An aspartate sits amid the leucines and tyrosines of a mostly helical patch on the target, enoyl-CoA hydratase from Bacillales. An 86-residue minibinder lays two helices across this patch. All structures and binding outcomes here are computed predictions, not measurements.

Target sequence: MNLTKILYDKSDGIAKITLNDPERRNPLSAALAEELICAISDADRDESVRVMILTGAGSAFSAGGDLAAFSQGGQKSAPDHHREGKATTELFRLGASVRKPIIAAVNGHALGGGCGLAAMAHITLASEEAKFGTTEIKVGLVPMVILPWIRRAVGHKKTLEMMLTGDLCSAQEAQAIGLVQRVIPADRLQEEAMDLARKIAGYSPLAIQLGLDAFYNTEEMDLLKGLDYLNTLRVVSFLSEDLQEGARAFIEKRAPRFIGR

Starting binder: SKRIEEIRELVSTLEDAIAFLLETHEGQKGTSNNVHSRNVAMTMLRIIIGRMEKEMRENPGNEAVNRMARALKEHSERALRALEAE

Predicted complex (target, then binder):
């Protein structure tokens, strides 16, 4: 894997993925999106990785630069637009299929595709200084592939407001509407994200993988069928080795050793 | 014996679970939930396979238990291979 726009480190069950085009404020370009897909896919299939952290290098998480490049290159051919849209679509499709938690540590502004990444992550922690927005309307577009993720995070009406106004919200406003779970001082953000990742990495990867798939799979099921489905998963889950280890460790008052079976 | 009846009940419960999981996945093919229902079914089948392997290891002289456990394991492995091929 040859990464020029992403820093990618794996240690102690945690994969840290850093958007690293800080001079342009980490725009979600085709190149950066392709590298991000590679890193997330690698972390998701690496048995030594339990949790991913996604963050940005420099002053922004992912902000604005691609919109500026897009307006400068308004003469791009249809094949160029298709190629760039394919990478972005694949990235946001991947967020629906990963079986390991992604914690977004939003270190600065998260705009457009960056706001989409914050919404796609399972848990989002934000710097007090971060702002969020879908600013595409300002250049005559609306947000596209990120809309399902934004709507799932903040609901119908807030998504429409963000889409139609292009207004930025503060980290505190993002927390109030459900896009962000915690707002943290900038100098503590990375430590808090790592602490949360370590906590989650200590749990059964089988339970987490199953939980993520079950959560998304039942989201649009008929309620009564969803309850039967979830109970079936519960019944079979009691047979896993991880459940048995968790029960033993609890009784023996020790830390459990989960193996993901 | 009591052990044979316990395993028979477990196997019956797990056969019903497999049928439900596979039927649910079949109904979700061509939808956005396809990847999740496939992943869930595969995860559950691996758990079932592992449990049946454990039952055979822990009951090495019990032909009735071993016959039931082996049959369910083989059924689960066939279902798992079919899902992996999708």
């Amino acid at each position: 894997m040859n990464l020029t726009k992403i820093l990618y480190d794996k240690s102690d069950g945690i994969a840290k993925i850093t958007l690293n085009d800080p001079e342009r404020r980490n725009p979600l370009s085709a190149a950066l999106a392709e590298e991000l897909i590679c890193a997330i896919s690698d972390a998701d299939r690496d048995e030594s990785v339990r949790v991913m952290i996604l963050t940005g290098a420099g002053s922004a998480f992912s902000a604005g630069g691609d919109l500026a490049a897009f307006s400068q290159g308004g003469q791009k051919s249809a094949p160029d637009h298709h190629r760039e849209g394919k990478a972005t679509t694949e990235l946001f499709r991947l967020g629906a299929s990963v079986r390991k938690p992604i914690i977004a540590a939003v270190n600065g502004h998260a705009l457009g595709g960056g706001c989409g990444l914050a919404a796609m992550a399972h848990i989002t922690l934000a710097s007090e200084e971060a702002k969020f927005g879908t600013t595409e309307i300002k250049v005559g577009l609306v947000p596209m592939v990120i809309l399902p993720w934004i709507r799932r995070a903040v609901g119908h009406k807030k998504t429409l407001e963000m889409m139609l106004t292009g207004d930025l919200c503060s980290a505190q406003e993002a927390q109030a509407i459900g896009l962000v779970q915690r707002v943290i001082p900038a100098d503590r953000l990375q430590e808090e994200a790592m602490d949360l990742a370590r906590k989650i990495a200590g749990y059964s990867p089988l339970a987490i993988q199953l939980g993520l798939d079950a959560f998304y799979n039942t989201e649009e099921m008929d309620l009564l069928k969803g309850l039967d489905y979830l109970n079936t998963l519960r019944v079979v889950s009691f047979l896993s080795e991880d459940l048995q280890e968790g029960a033993r460790a609890f009784i023996e008052k020790r830390a459990p050793r989960f193996i993901g079976r | 014996s009591k052990r044979i009846e316990e395993i028979r009940e477990l196997v019956s419960t797990l056969e019903d679970a497999i049928a439900f999981l596979l039927e649910t996945h079949e109904g979700q093919k061509g939808t956005s939930n396809n990847v999740h229902s496939r992943n869930v079914a595969m995860t559950m089948l691996r758990i079932i396979i592992g449990r049946m392997e454990k039952e055979m290891r822990e009951n090495p002289g019990n032909e009735a238990v071993n016959r039931m456990a082996r049959a369910l394991k083989e059924h689960s492995e066939r279902a798992l291979r079919a899902l992996e091929a999708e």

That aspartate, Asp213, faces the binder's second helix, while the first helix lies against target Tyr229 and Thr232. Each candidate mutates the running best, which at first is the starting binder.

## Candidate 1: Val40Ile

Binder Val40, in helix 2, rests against target Asp213, Tyr229 and Leu233. What does one more carbon, through Val40Ile, do here?

Result: The modelled interface improves, and this becomes the running best. Ile40 keeps those neighbours and also reaches target Leu210 and Asn217, probably filling space that valine leaves open.

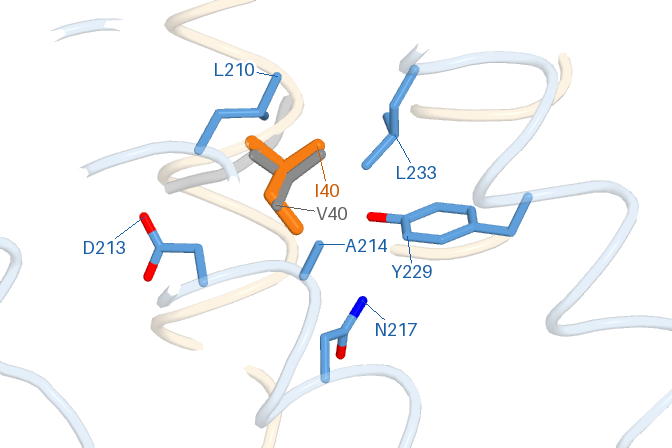
Val40Ile, with the old side chain gray, the new one orange, and target residues including Leu210, Tyr229 and Leu233 blue. Here and below, any dashes link polar atoms that lie close in one sampled model; the description keeps to bonds found in a majority of the models.

## Candidate 2: Gln28Phe and Ile40Val

In helix 1, binder Gln28 hydrogen-bonds to target Asn217, which Ile40 also touches. How does Gln28Phe fare alongside Ile40Val?

Result: The modelled interface deteriorates, so neither mutation is kept. Phe28 trades the hydrogen bond for contact with target Met221, and Val40 touches only target Leu210 and Leu233. Thinner packing at position 40 is a likely contributor.

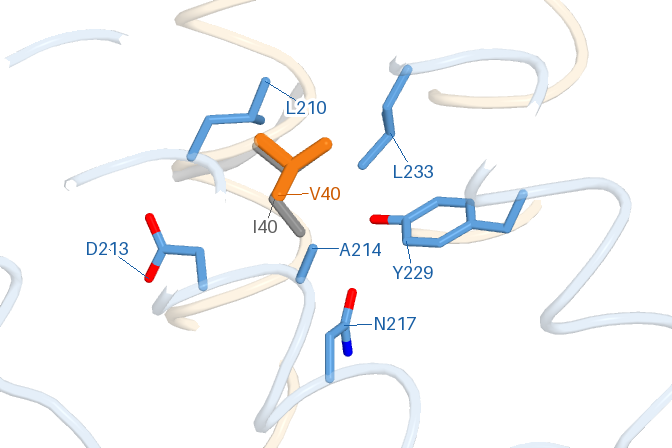
Ile40Val among target Leu210, Asp213, Tyr229 and Leu233.

## Candidate 3: Asn39Arg and Gly50Arg

On helix 2, binder Asn39 lies against target Arg99, while Gly50 has no lasting partner. What follows from Asn39Arg and Gly50Arg?

Result: The pair improves the modelled interface and is carried forward. Arg39 forms a salt bridge with target Asp213 and a hydrogen bond to the backbone of target Ser97. Arg50 meets target Arg261, and binder Thr43 gains a hydrogen bond to target Gln209. Both new arginines sit near positive charges, but the added bonds may outweigh any repulsion.

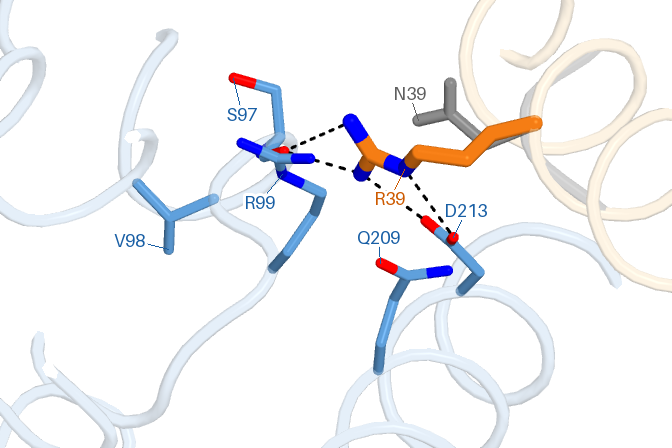
Asn39Arg beside target Ser97, Arg99, Gln209 and Asp213.

## Candidate 4: Leu21Val

Binder Leu21, in helix 1, contacts target Tyr229 and Thr232. Does shortening it with Leu21Val matter?

Result: The modelled interface is about the same, and the running best keeps leucine. Val21 only grazes the target, and binder Met44 loses target Leu210, suggesting that this packing has some slack.

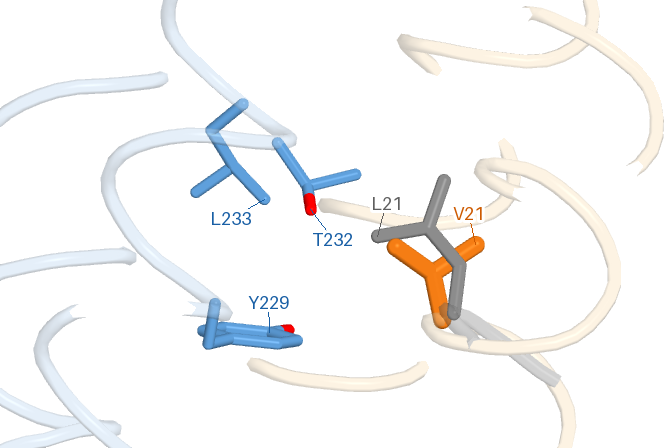
Leu21Val facing target Tyr229, Thr232 and Leu233.

## Candidate 5: Thr24Ile and His36Arg

Binder Thr24, in helix 1, touches target Tyr229. His36, in helix 2, hydrogen-bonds to the target's Asp213 and Ala96 backbone. What do Thr24Ile and His36Arg change?

Result: The modelled interface improves, and both mutations join the running best. Ile24 adds contact with target Lys225. Arg36 forms a salt bridge with target Asp213 and hydrogen-bonds to the backbone of target Gly95 and Ala96. Arginine's reach and charge plausibly suit this spot, though the two contributions cannot be separated.

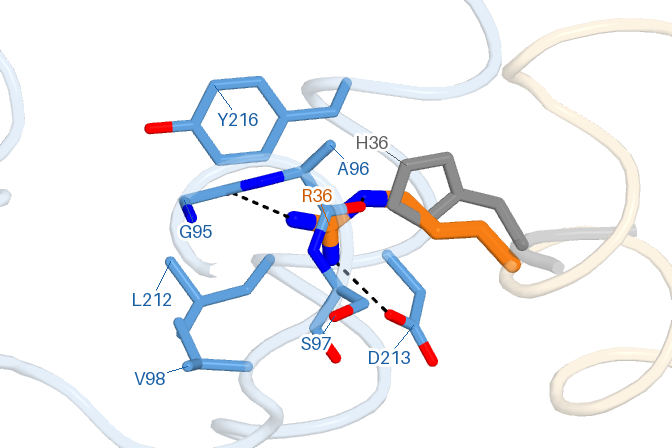
His36Arg near target Gly95, Ala96, Asp213 and Tyr216.

## Candidate 6: Ile24Gln and Met44Phe

Binder Ile24 leans on target Lys225 and Tyr229, while Met44, in helix 2, sits among target Leu210, Leu233 and Val236. How do Ile24Gln and Met44Phe fit?

Result: The modelled interface deteriorates sharply, and both are dropped. Gln24 hydrogen-bonds to target Lys225 and Phe44 keeps methionine's neighbours, but binder Arg36 and Ile47 lose packing against target Ala96 and Val236, respectively. The rigid ring may displace helix 2, or position 24 may disfavor a polar group.

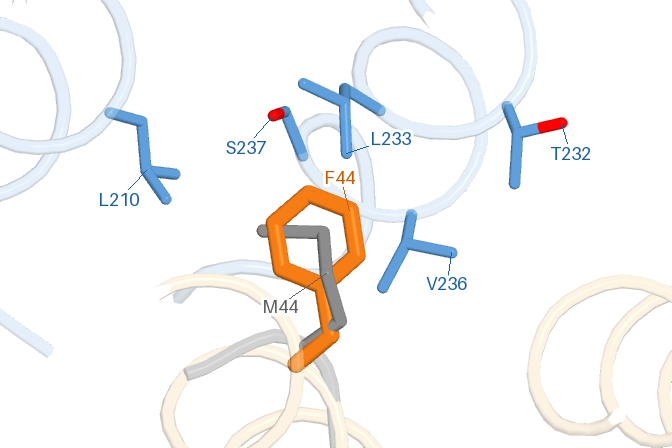
Met44Phe among target Leu210, Leu233 and Val236.

## Candidate 7: Ile24Val

Binder Ile24 spans target Lys225 and Tyr229. What happens when Ile24Val alone trims it?

Result: Little changes in the modelled interface, and isoleucine stays. Val24 loses target Lys225 but keeps Tyr229, so a small hydrophobic contact with the ring seems sufficient.

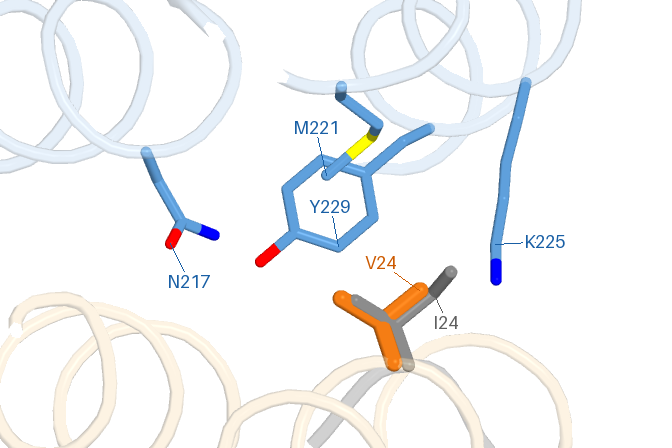
Ile24Val near target Met221, Lys225 and Tyr229.

## Candidate 8: Gln28Phe and Met44Ala

Binder Gln28 hydrogen-bonds to target Asn217, and Met44 touches target Leu210, Leu233 and Val236. Where do Gln28Phe and Met44Ala lead?

Result: The modelled interface holds roughly level, and the running best stands. Phe28 lies against target Asn217 and Met221, while Ala44 reaches only target Val236. Methionine's bulk may be dispensable, or new packing along helix 1 may offset its loss.

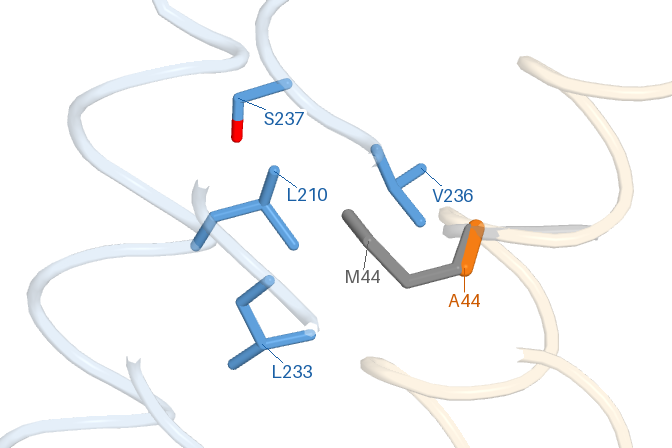
Met44Ala opposite target Leu210, Leu233 and Val236.

## Candidate 9: Ile40Val and Arg50Gly

Binder Ile40 now contacts target Asp213, Asn217, Tyr229 and Leu233, and Arg50 rests on target Arg261. What if Ile40Val and Arg50Gly restore the starting residues?

Result: With both reverted, the modelled interface deteriorates, so they are set aside. Val40 loses target Asn217 and Tyr229, and Gly50 makes no stable contact. This fits a preference for isoleucine at position 40, but leaves Arg50's own value unresolved.

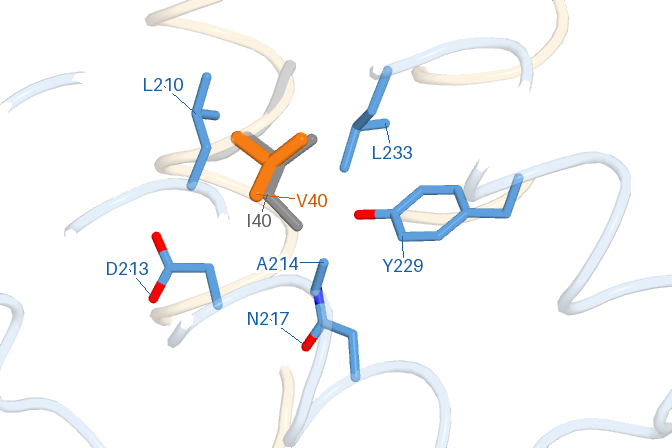
Ile40Val with target Asp213, Asn217, Tyr229 and Leu233.

## Candidate 10: Ala17Pro and Glu23Gln

In helix 1, binder Ala17 just brushes target Thr232 and Val236, as Glu23 does target Lys225. What is the effect of Ala17Pro with Glu23Gln?

Result: The modelled interface deteriorates, and neither is adopted. Pro17 settles against target Thr232, while Gln23 has no consistent partner. The contacts explain little, but proline may distort the helix, and losing glutamate may remove a weak attraction to the lysine.

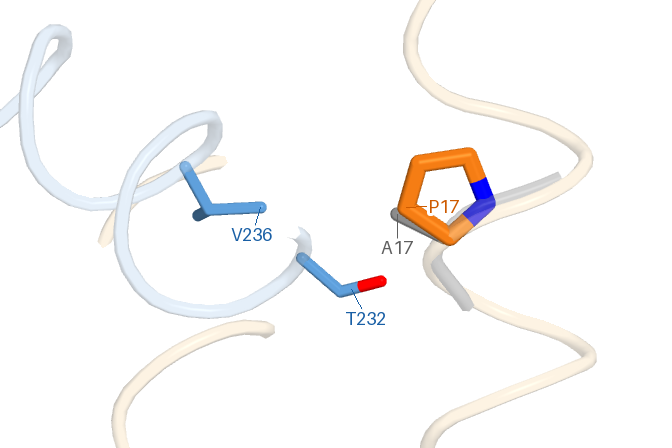
Ala17Pro next to target Thr232 and Val236.

## Candidate 11: Ile24Glu and Ile40Met

Binder Ile24 and Ile40 both touch target Tyr229, and Ile24 also meets target Lys225. How does the site take Ile24Glu and Ile40Met?

Result: The modelled interface deteriorates greatly, and both isoleucines remain. Glu24 forms a salt bridge with target Lys225, but Met40 loses target Tyr229 and Asn217. Binder Gln28 and Asn33 also lose their links to that asparagine. The new charge pair apparently cannot make up for the disturbed fit.

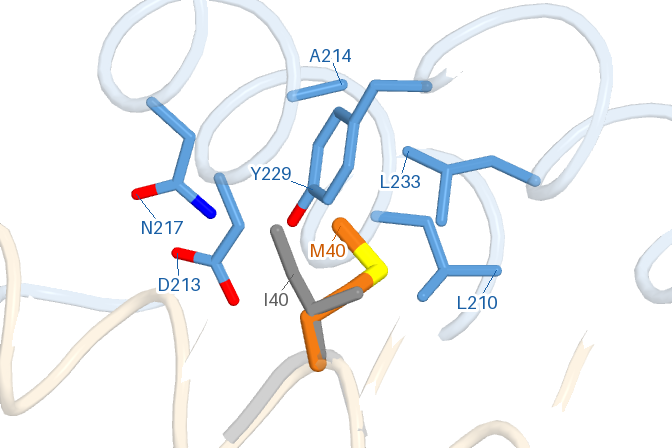
Ile40Met amid target Leu210, Ala214, Asn217 and Tyr229.

## Candidate 12: Ser37Lys and Ile47Asp

On helix 2, binder Ser37 skims target Asn217 and Tyr229, while Ile47 nestles among target Leu206, Val236, Leu239 and Ser240. What comes of Ser37Lys with Ile47Asp?

Result: The modelled interface deteriorates severely, and the pair is discarded. The binder cannot be placed reliably, so its new contacts are unknown. Burying aspartate in a largely hydrophobic patch is probably costly, and lysine may crowd position 37.

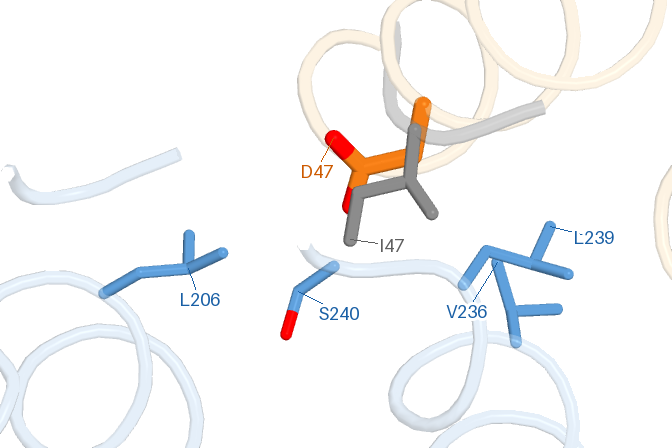
Ile47Asp with target Leu206, Val236, Leu239 and Ser240.

## Candidate 13: Ile24Trp and Arg50Gln

Binder Ile24 adjoins target Lys225 and Tyr229, and Arg50 contacts target Arg261. How do Ile24Trp and Arg50Gln compare?

Result: A large deterioration of the modelled interface leaves the running best in place. Trp24 adds target Met221, but binder Gln28 loses its hydrogen bond, and Gln50 only skirts target Glu241 and Arg261. Tryptophan may be too bulky here, though losing Arg50 could also matter.

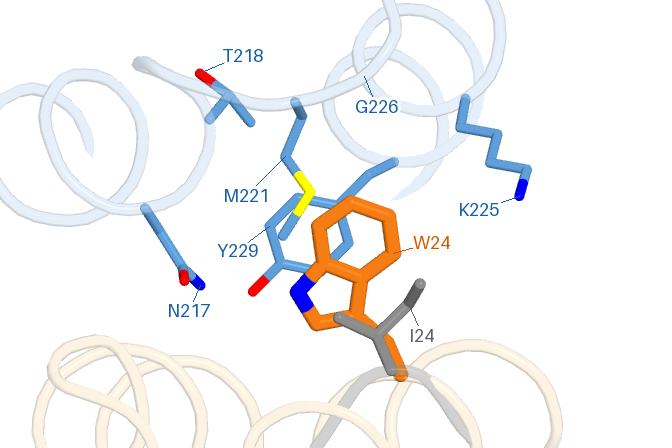
Ile24Trp beside target Asn217, Met221, Lys225 and Tyr229.

## Candidate 14: Arg39Tyr and Met44Asn

Binder Arg39 bonds to the target's Asp213 and Ser97 backbone, while Met44 covers target Leu210, Leu233 and Val236. What do Arg39Tyr and Met44Asn bring?

Result: The modelled interface deteriorates steeply, and neither is retained. Tyr39 touches only target Arg99, and Asn44 only target Val236. Binder Arg36 loses its bond to target Gly95, and Thr43 switches from target Gln209 to Arg99. The lost salt bridge and a polar amide in hydrophobic surroundings are both plausible causes.

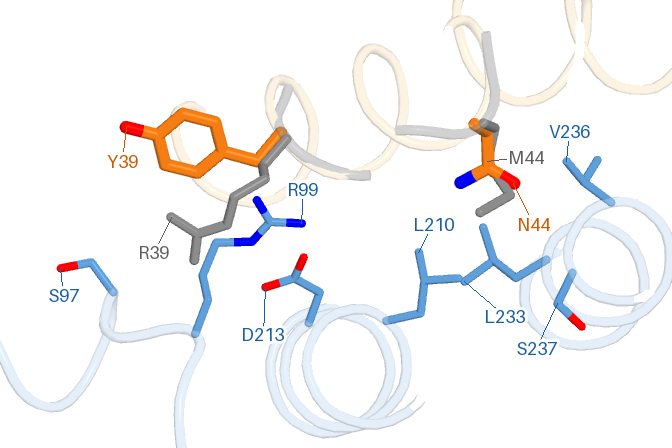
Arg39Tyr and Met44Asn with target Arg99, Asp213, Leu233 and Val236.

## The resulting binder

Candidate 5 is the overall best, carrying Thr24Ile, His36Arg, Asn39Arg, Val40Ile and Gly50Arg. Its modelled interface is greatly improved over the start and is predicted with confidence.

Final sequence: SKRIEEIRELVSTLEDAIAFLLEIHEGQKGTSNNVRSRRIAMTMLRIIIRRMEKEMRENPGNEAVNRMARALKEHSERALRALEAE

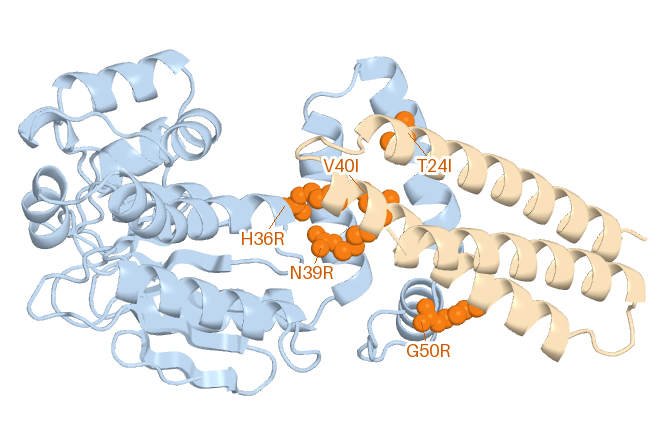
The whole final complex, with the target pale blue, the binder pale orange and side chains that differ from the start as orange spheres.

## What the predictions favor

Around target Asp213, the predictions favor arginines at binder positions 36 and 39, long enough to pair with the acid while bonding to the nearby target backbone. Beside them, position 40 prefers isoleucine to valine, the only gain traced to a single mutation. Against target Tyr229, position 24 suits a compact hydrophobic residue, either isoleucine or valine, and position 21 accepts leucine or valine.

Toward target Val236 and Leu239, the favored design stays hydrophobic, with isoleucine at binder position 47 and methionine at 44, where alanine is tolerated alongside Gln28Phe. Binder Arg50 is retained without being tested alone, and Leu10, Leu14, Phe20 and Ile48 supply packing that no mutation probes.

The changes to avoid all come from paired mutations, so each warning is tentative. The predictions disfavor glutamine, glutamate or tryptophan at binder position 24, tyrosine at 39, methionine at 40, phenylalanine or asparagine at 44, lysine at 37 with aspartate at 47, and proline within helix 1.